The target is a DOMON-like domain-containing protein from Sphingomonadales.

Target sequence: MAVLGINVTLVEDDNDRLLLRWRVDGGSALSLPAYSGSGRAEELWTTTCFEMFVQGDDRAYVEYNFSPSQRWAAYRFPTYRDGRSDEGLSDPPVIDHQQGDRFFVMTVKLPRPVDENLRIGLSAVIEEEGGVKSYWALAHPDGEPDFHDPACFIAALPAPVRS

Starting antibody Fv, numbered sequentially along each chain: VH: EVQLQQSGGELAKPGASVKMSCKSSGYTFTDYAMHWAKQAAGAGLEWIGYIYPFQGATAYNAAFKGKATLAADKSSSTAYMAAAALTSEDSAVYYCARGDKGALIYWGQGTTLTVSS VL: DVLMTQAPLTLPVSLGDQASISCRSSQALLYKFDPPKLEWYLQKPGQSPALLIYKASNRFSGVPDRFSGSGSGTDFTLKISRVEAEDLGVYYCFQSELVPYTFGGGTKLEIK

Computed backbone of the complex, before any changes:
Amino acid sequence: MAVLGINVTLVEDDNDRLLLRWRVDGGSALSLPAYSGSGRAEELWTTTCFEMFVQGDDRAYVEYNFSPSQRWAAYRFPTYRDGRSDEGLSDPPVIDHQQGDRFFVMTVKLPRPVDENLRIGLSAVIEEEGGVKSYWALAHPDGEPDFHDPACFIAALPAPVRS
Amino acid sequence: EVQLQQSGGELAKPGASVKMSCKSSGYTFTDYAMHWAKQAAGAGLEWIGYIYPFQGATAYNAAFKGKATLAADKSSSTAYMAAAALTSEDSAVYYCARGDKGALIYWGQGTTLTVSS
Amino acid sequence: DVLMTQAPLTLPVSLGDQASISCRSSQALLYKFDPPKLEWYLQKPGQSPALLIYKASNRFSGVPDRFSGSGSGTDFTLKISRVEAEDLGVYYCFQSELVPYTFGGGTKLEIK
């Protein structure tokens, strides 16, 4: 496994969009799915895929899957791991990436899902040449990995101030 | 000792509405989704939808959007299903079932709805 | 929507036979590395449905070990190793992976 680490920068721009920047150190050997047009796709987690979980004030949360191929998915859960449905986006995420000799960088820009204080979980599935897979997260619960656990939603963005 | 007690059978005329109930006991009502299913005479089961009583979130099978409305009363631990604009095709047994992450573990006894032709 | 197709629709057996019921989904019941959310129910005559199997292969509490579930992706199977009279009724598969949830059409297990 050549990947040394993963960093995520999460900001909100002036138009109330979320901007994520994923940086993978040692990412020259990443297996990247081929560009196949932008749009929704399923089962993106079968290869390199970057994930965001967003929870507002309620128990409900949305899981986003972002692929270097520019494909994405979003799923709504009304409560922990239950009632999964497809979440539609009127403004689809904009995904760009660059792979260099020592780093892989991917940016994702999408509308803020709700105007509430956000609790955010961040994780990734990483596939490298030879089919080696690894699973990364901002926070891991005790025991087995469970990225749906609200204890993993440790990043925060406060509700936007409207004037 | 989870129990789901459904309301009694109904006889309705075409064009009428009905509201049936599912009273639960033996568990915390707001912790689990309540699901509803239809079974016409001699037919299979159809999933109608669910309600999560904690926040009131619902989802419906497309075939029942506009036909069925699901509600929950937290103070009485009772789930409700209303059906409008009844036709003879709405004649069926209707079940409530308590889900746990989608698995329908406890089922009510069923409420028979007969819509006259 | 995920369509669930069962086969056969009617399964005549003699007591003591092995029975096998197939369920196919129109798309894979797949989410990460989780077990498939595929359930099996038995509805005996005059009764409400009862859960037999959840997550494709786990027997619910009190279900005899002659019942077994298996499968993944789009193909799932319920097997009964030695059919008893109390096993007669209609078997339904059910996917609870993706809303809206859907039942299969049912398989009636009956005596030859």

All structures and binding effects described here are computational predictions, and none has been measured.

The first trial is heavy-chain Tyr52Phe with light-chain Tyr31Gly/Tyr101Arg, and this variant is predicted to bind far less strongly than the start. Originally, heavy-chain Tyr52 hydrogen-bonds to target Asp82, light-chain Tyr31 to target Glu63 and His148, and light-chain Tyr101 to the backbone of target Gly83. Removing these tyrosines together may cost too much, but the variant has no reliable pose to inspect. The start remains the incumbent, the best design so far.

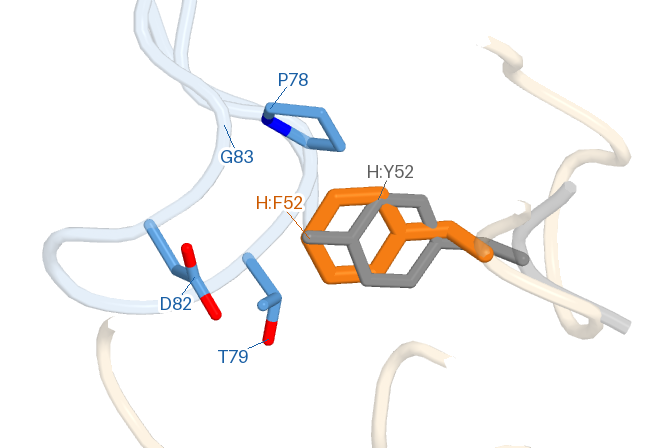
Heavy-chain Tyr52Phe, with the old side chain gray, the new one orange, and target Pro78, Thr79, Asp82 and Gly83 blue. These views use one predicted model apiece and draw its polar contacts as dashes; only those that persist from model to model count as bonds in the text.

Heavy-chain Phe54Leu with light-chain Leu30Phe is compared with the incumbent, and its predicted binding is worse. Light-chain Phe30 keeps the leucine's contact with target Glu43 and adds Trp45, while heavy-chain Leu54 only grazes target Arg59, where the phenylalanine packed. The lost packing may outweigh the gain.

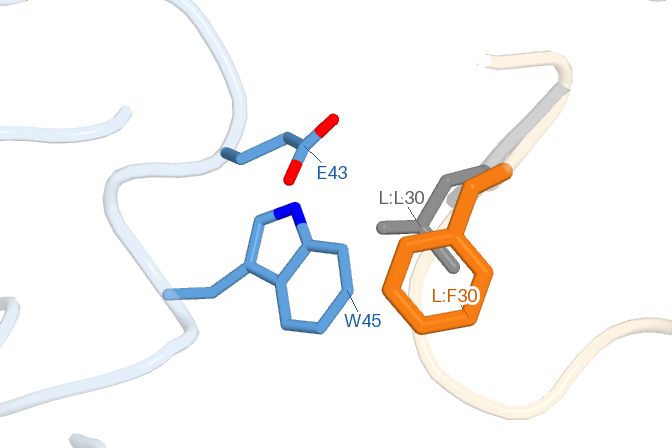
Light-chain Leu30Phe beside target Glu43 and Trp45.

With heavy-chain Tyr50Arg and light-chain Asp34Arg/Tyr101Phe, the binder is expected to grip far worse. In the incumbent, both tyrosines contact target Gly83, and light-chain Asp34 forms a salt bridge with target Arg81. The variant cannot be placed with confidence, though confronting Arg81 with another arginine is a plausible liability.

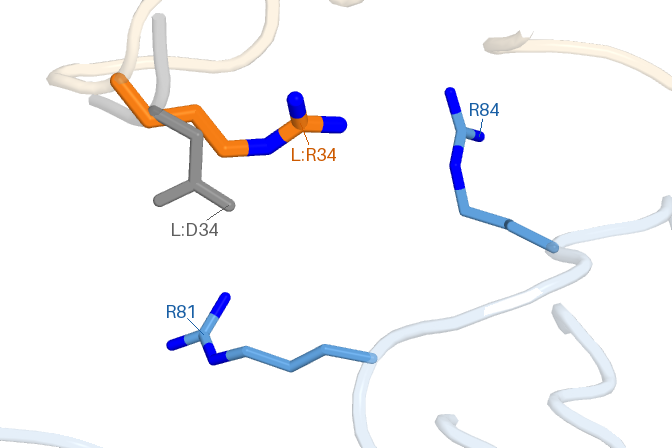
Light-chain Asp34Arg, laid onto the earlier pose, near target Arg81 and Arg84.

Modelled in silico, heavy-chain Tyr52Arg with light-chain Leu30His/Leu98Asp looks like a large downgrade. The original residues all supply packing: heavy-chain Tyr52 against target Pro78, Thr79 and Asp82, and the light-chain leucines against target Glu43, Arg84 and Ser85. Polar or charged substitutes may cover these surfaces poorly, but no dependable pose emerges to show it.

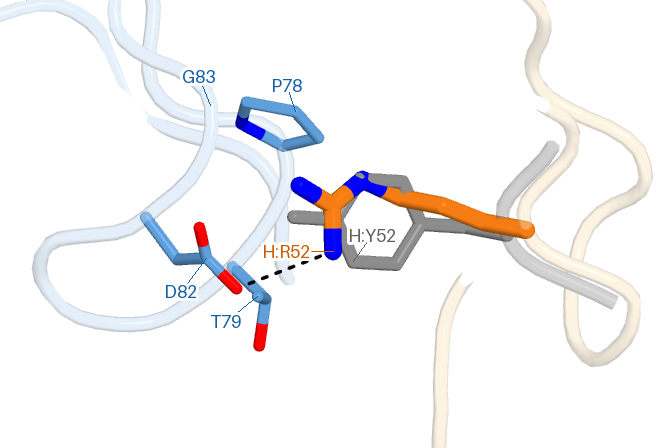
Heavy-chain Tyr52Arg with target Pro78, Thr79, Asp82 and Gly83.

For heavy-chain Phe54Gly/Lys101Glu with light-chain Lys32His, the computed verdict is strongly unfavorable. Both lysines ordinarily face target acids, with light-chain Lys32 bridging Glu51 and Glu63 and heavy-chain Lys101 lying along Tyr80 and Asp82. The new geometry is uncertain, but weakened salt bridges and the missing ring at target Arg59 could both contribute.

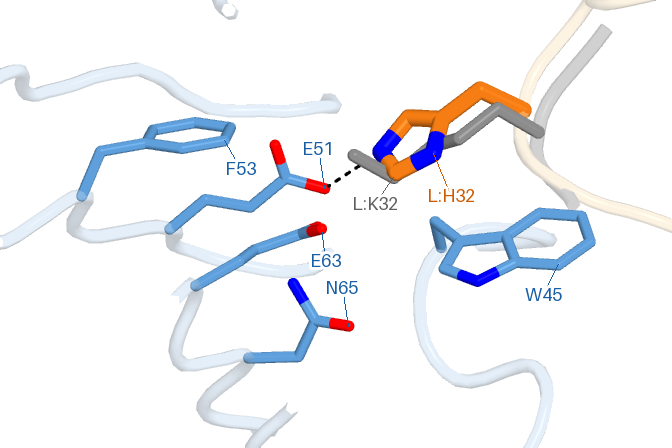
Light-chain Lys32His among target Trp45, Glu51 and Glu63.

The variant combining heavy-chain Tyr52Met and light-chain Leu30Tyr/Glu97Arg is expected to bind much less strongly. Methionine cannot reproduce the tyrosine's hydrogen bond to target Asp82, and light-chain Arg97 reverses the charge that paired with target Arg84. Without a trustworthy pose, the effects cannot be separated.

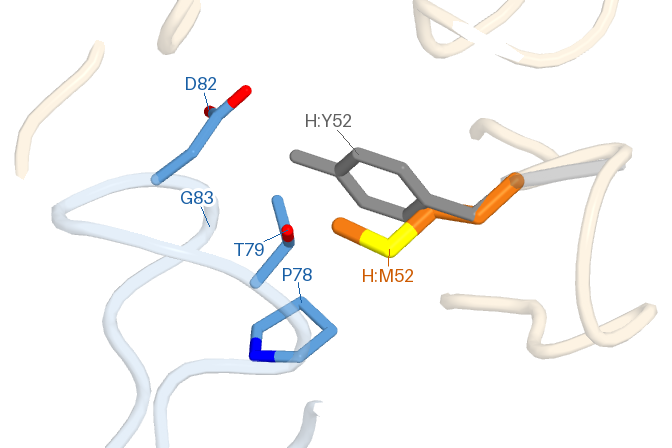
Heavy-chain Tyr52Met, superposed on the earlier pose, with target Pro78, Thr79 and Asp82.

Set against the incumbent, heavy-chain Lys101Leu with light-chain Lys32Ala/Phe33Gln is predicted to bind far worse. Alanine forfeits the salt bridges to target Glu51 and Glu63, glutamine replaces the ring resting on target Tyr135, and leucine removes the positive charge near target Asp82. No convincing complex forms. This is another loss involving light-chain Lys32, though again in company.

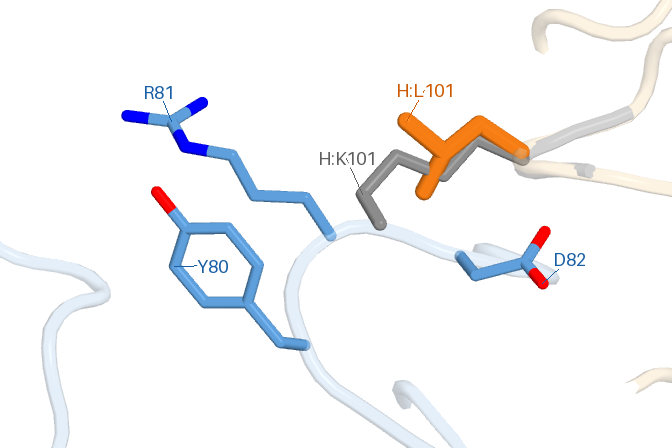
Heavy-chain Lys101Leu beside target Tyr80, Arg81 and Asp82.

With light-chain Tyr31Phe/Asp34Asn/Tyr101Lys, the modelled grip is far worse. The pose shifts, and light-chain Phe31 leaves target Trp45 and lacks the tyrosine's hydrogen bonds to Glu63 and His148. Light-chain Asn34 trades the salt bridge with target Arg81 for packing there and a hydrogen bond to Asp146, while light-chain Lys101 pairs with target Asp82 instead of bonding to Gly83. Light-chain Glu97 also loses its hold on target Arg84. The new contacts apparently fail to repay the old ones.

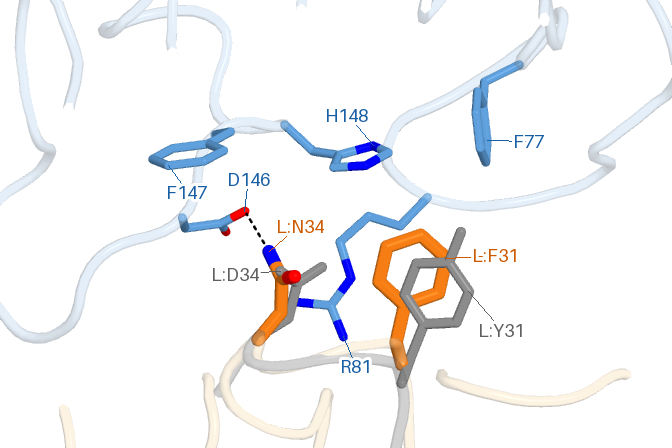
Light-chain Tyr31Phe/Asp34Asn, with the old binder laid onto the new pose, near target Phe77, Arg81, Asp146 and His148.

Heavy-chain Lys101Asp alone looks like a downgrade when modelled. In CDR-H3, the lysine lies against target Tyr80 and Asp82 and makes a backbone hydrogen bond to the latter. Aspartate loses these contacts and brings its charge close to Asp82, while light-chain Tyr101 loses its bond to target Gly83. Repulsion is a likely cause in this arrangement of the loop.

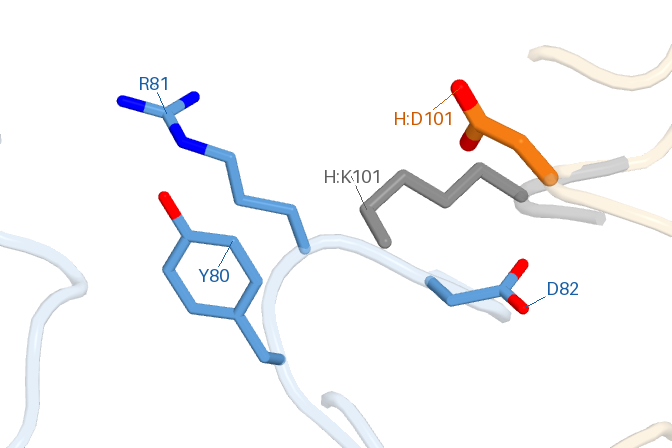
Heavy-chain Lys101Asp with target Tyr80, Arg81 and Asp82.

For heavy-chain Tyr52Val with light-chain Asp34Tyr/Glu97Tyr, the predicted verdict is favorable, and this becomes the incumbent. The new light-chain tyrosines exchange salt bridges for packing against the same target arginines. Tyr34 covers target Arg81, Asp146 and His148 and hydrogen-bonds to the Phe147 backbone, while Tyr97 lies on target Arg84 and retains its backbone bond. Aromatic rings suit an arginine's flat head and long stem.

Heavy-chain Val52 still touches target Pro78 and Thr79 but releases Asp82, which now bonds to heavy-chain His35. Heavy-chain Asp31 gains a salt bridge with target Arg59, whereas light-chain Tyr31 loses target Phe77 and His148. The credit belongs to the three replacements jointly.

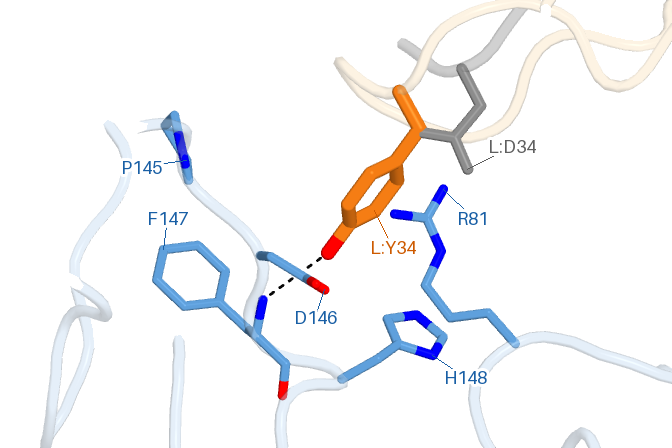
Light-chain Asp34Tyr among target Arg81, Asp146, Phe147 and His148.

The heavy-chain Ala57Gly variant is predicted to bind less strongly than this new incumbent. The CDR-H2 alanine only brushes target Pro78, and glycine makes no lasting contact. Light-chain Lys32 also loses packing against target Glu51. These small changes explain little, though glycine might loosen the loop.

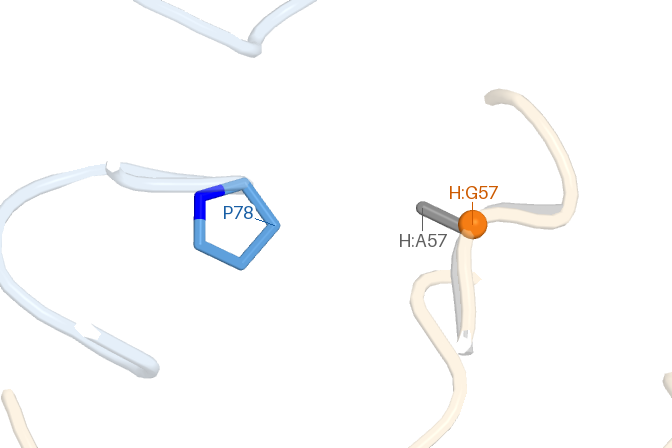
Heavy-chain Ala57Gly near target Pro78.

Light-chain Tyr34Phe is weighed against the incumbent, and its computed binding is far worse. Only a hydroxyl is removed, yet the complex no longer settles into a credible pose. That suggests the ring alone is insufficient here, perhaps because the hydroxyl supplies the bond to the target Phe147 backbone or suits the polar surroundings.

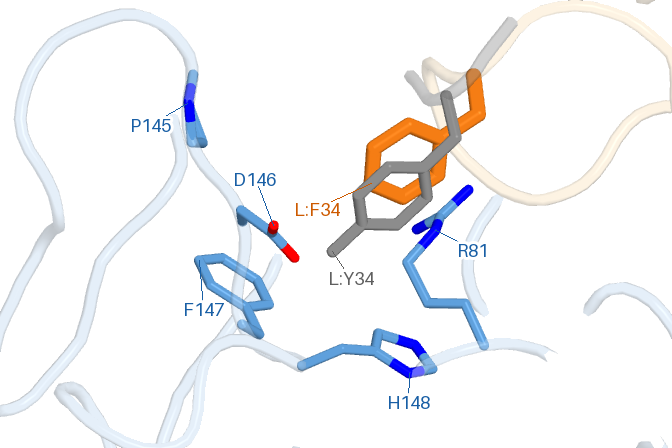
Light-chain Tyr34Phe with target Arg81, Asp146, Phe147 and His148.

With heavy-chain His35Arg, the binder is predicted to grip far worse. The CDR-H1 histidine hydrogen-bonds to target Asp82, so arginine offers a complementary charge, but the variant has no well-defined placement. The longer side chain may simply not fit.

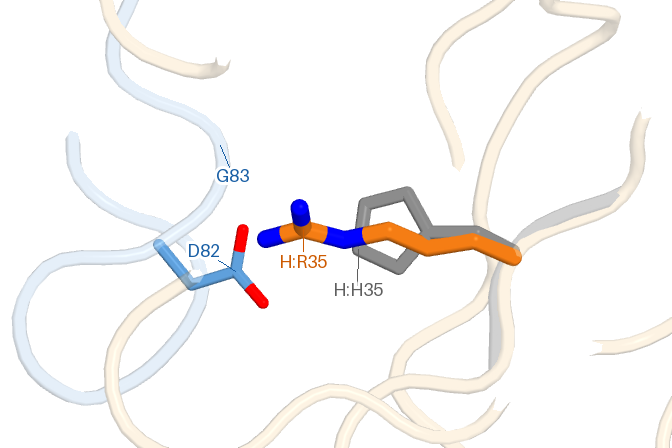
Heavy-chain His35Arg, laid onto the earlier pose, beside target Asp82 and Gly83.

Modelled in silico, light-chain Leu98Gln looks like an upgrade, and it is carried forward. The CDR-L3 leucine merely skims target Arg84, Ser85 and Asp86, whereas glutamine hydrogen-bonds to Arg84. Neighboring light-chain Tyr97 also swaps its backbone bond to that arginine for a side-chain one. A neutral polar group seems more useful here than a loosely packed hydrophobe.

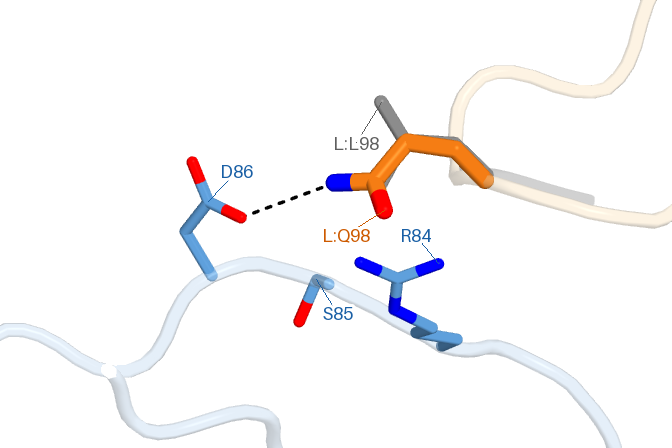
Light-chain Leu98Gln with target Arg84, Ser85 and Asp86.

For heavy-chain Gln55Lys/Gly102Trp with light-chain Tyr31Phe, the modelled verdict is unfavorable. Heavy-chain Lys55 gains a salt bridge to target Glu116 but gives up the bond to the Pro78 backbone, and heavy-chain Trp102 hardly reaches target Arg81 despite its bulk. Light-chain Phe31 stays against target Trp45 and Glu63 without the tyrosine's bonds to Glu63 and Asn65. The lost hydrogen bonds may dominate.

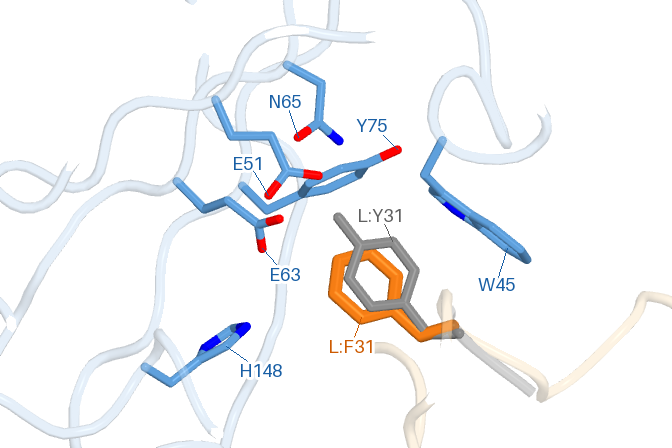
Light-chain Tyr31Phe among target Trp45, Glu63 and Asn65.

The variant pairing heavy-chain Lys101Asp with light-chain Tyr31Gln is predicted to bind more strongly, and it becomes the incumbent. By now heavy-chain Lys101 rests on target Tyr80 and Arg81, with no bond to Asp82 to lose. Aspartate keeps the Arg81 contact, where its charge may be welcome, which could explain the contrast with its earlier trial.

Light-chain Gln31, however, only grazes target Trp45 and Arg81 and drops the tyrosine's hydrogen bonds. Light-chain Lys32 loses its bridge to target Glu63, and light-chain Tyr34 its contacts with target Phe147 and His148. The contacts do not account for the gain, and neither replacement can claim it alone.

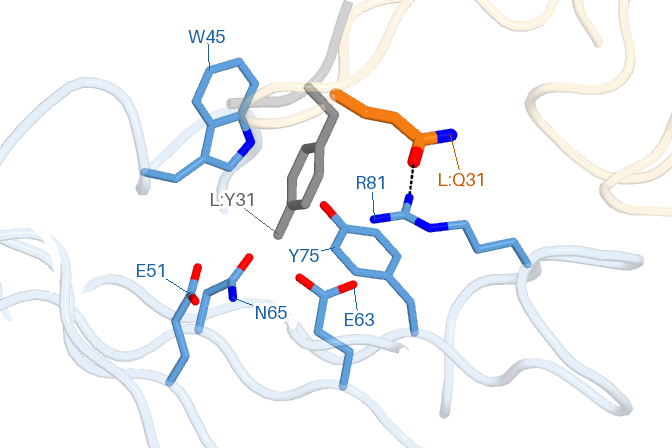
Light-chain Tyr31Gln with target Trp45, Glu63, Asn65 and Arg81.

Compared with that incumbent, heavy-chain Phe54Gly/Asp101Thr/Gly102Lys has far worse predicted binding. Glycine removes the ring lying on target Asp58 and Arg59, while the CDR-H3 replacements remove an acid and add a base near target Arg81. Lost packing and repulsion are both plausible, but the pose is too uncertain to decide.

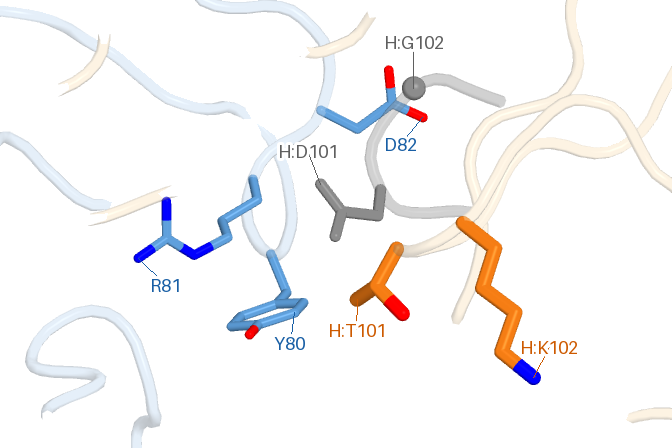
Heavy-chain Asp101Thr/Gly102Lys, laid onto the earlier pose, near target Tyr80, Arg81 and Asp82.

The best design overall carries heavy-chain Tyr52Val/Lys101Asp and light-chain Tyr31Gln/Asp34Tyr/Glu97Tyr/Leu98Gln. It is predicted to bind far better than the start, with a confidently modelled interface.

Final sequence: VH: EVQLQQSGGELAKPGASVKMSCKSSGYTFTDYAMHWAKQAAGAGLEWIGYIVPFQGATAYNAAFKGKATLAADKSSSTAYMAAAALTSEDSAVYYCARGDDGALIYWGQGTTLTVSS VL: DVLMTQAPLTLPVSLGDQASISCRSSQALLQKFYPPKLEWYLQKPGQSPALLIYKASNRFSGVPDRFSGSGSGTDFTLKISRVEAEDLGVYYCFQSYQVPYTFGGGTKLEIK

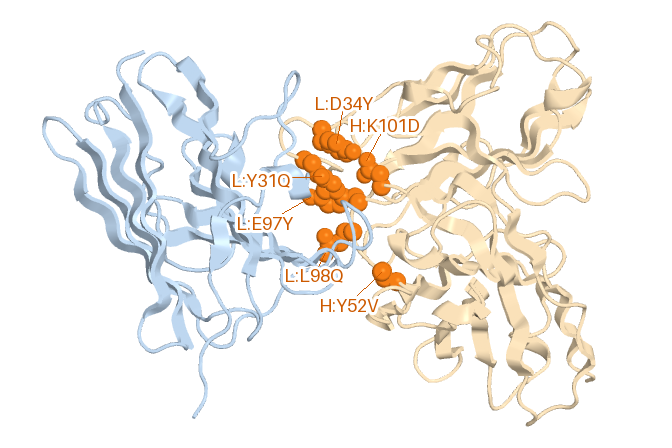
The whole final complex, with the target pale blue, the binder pale orange, and side chains that differ from the start as orange spheres.

The predictions favor a binder that surrounds the target stretch from Pro78 to Arg84 with packing and hydrogen bonds. On the light chain, that means Tyr34 against target Arg81, with Lys37 bonding to that arginine's backbone, and aromatic Tyr97, polar Gln98 and compact Val99 around target Arg84. Heavy-chain His35 and light-chain Tyr101 hydrogen-bond to target Asp82, while heavy-chain Tyr50, Val52 and Gln55 enclose target Pro78. On the flanks, the favored design keeps heavy-chain Phe54 and acidic Asp31 at target Arg59, basic light-chain Lys32 at target Glu51, and hydrophobic light-chain Leu30 and Phe33 on target Trp45 and Tyr135.

Single replacements argue against removing the hydroxyl of light-chain Tyr34, or placing arginine at heavy-chain position 35 or glycine at 57. Combined trials caution, less directly, against positive charges facing target Arg81 or Arg84, and against replacing heavy-chain Phe54 or light-chain Lys32 and Tyr101. Heavy-chain Asp101 depends on context: the predictions disfavor it alone in the starting design but favor it together with light-chain Gln31 in the remodelled interface.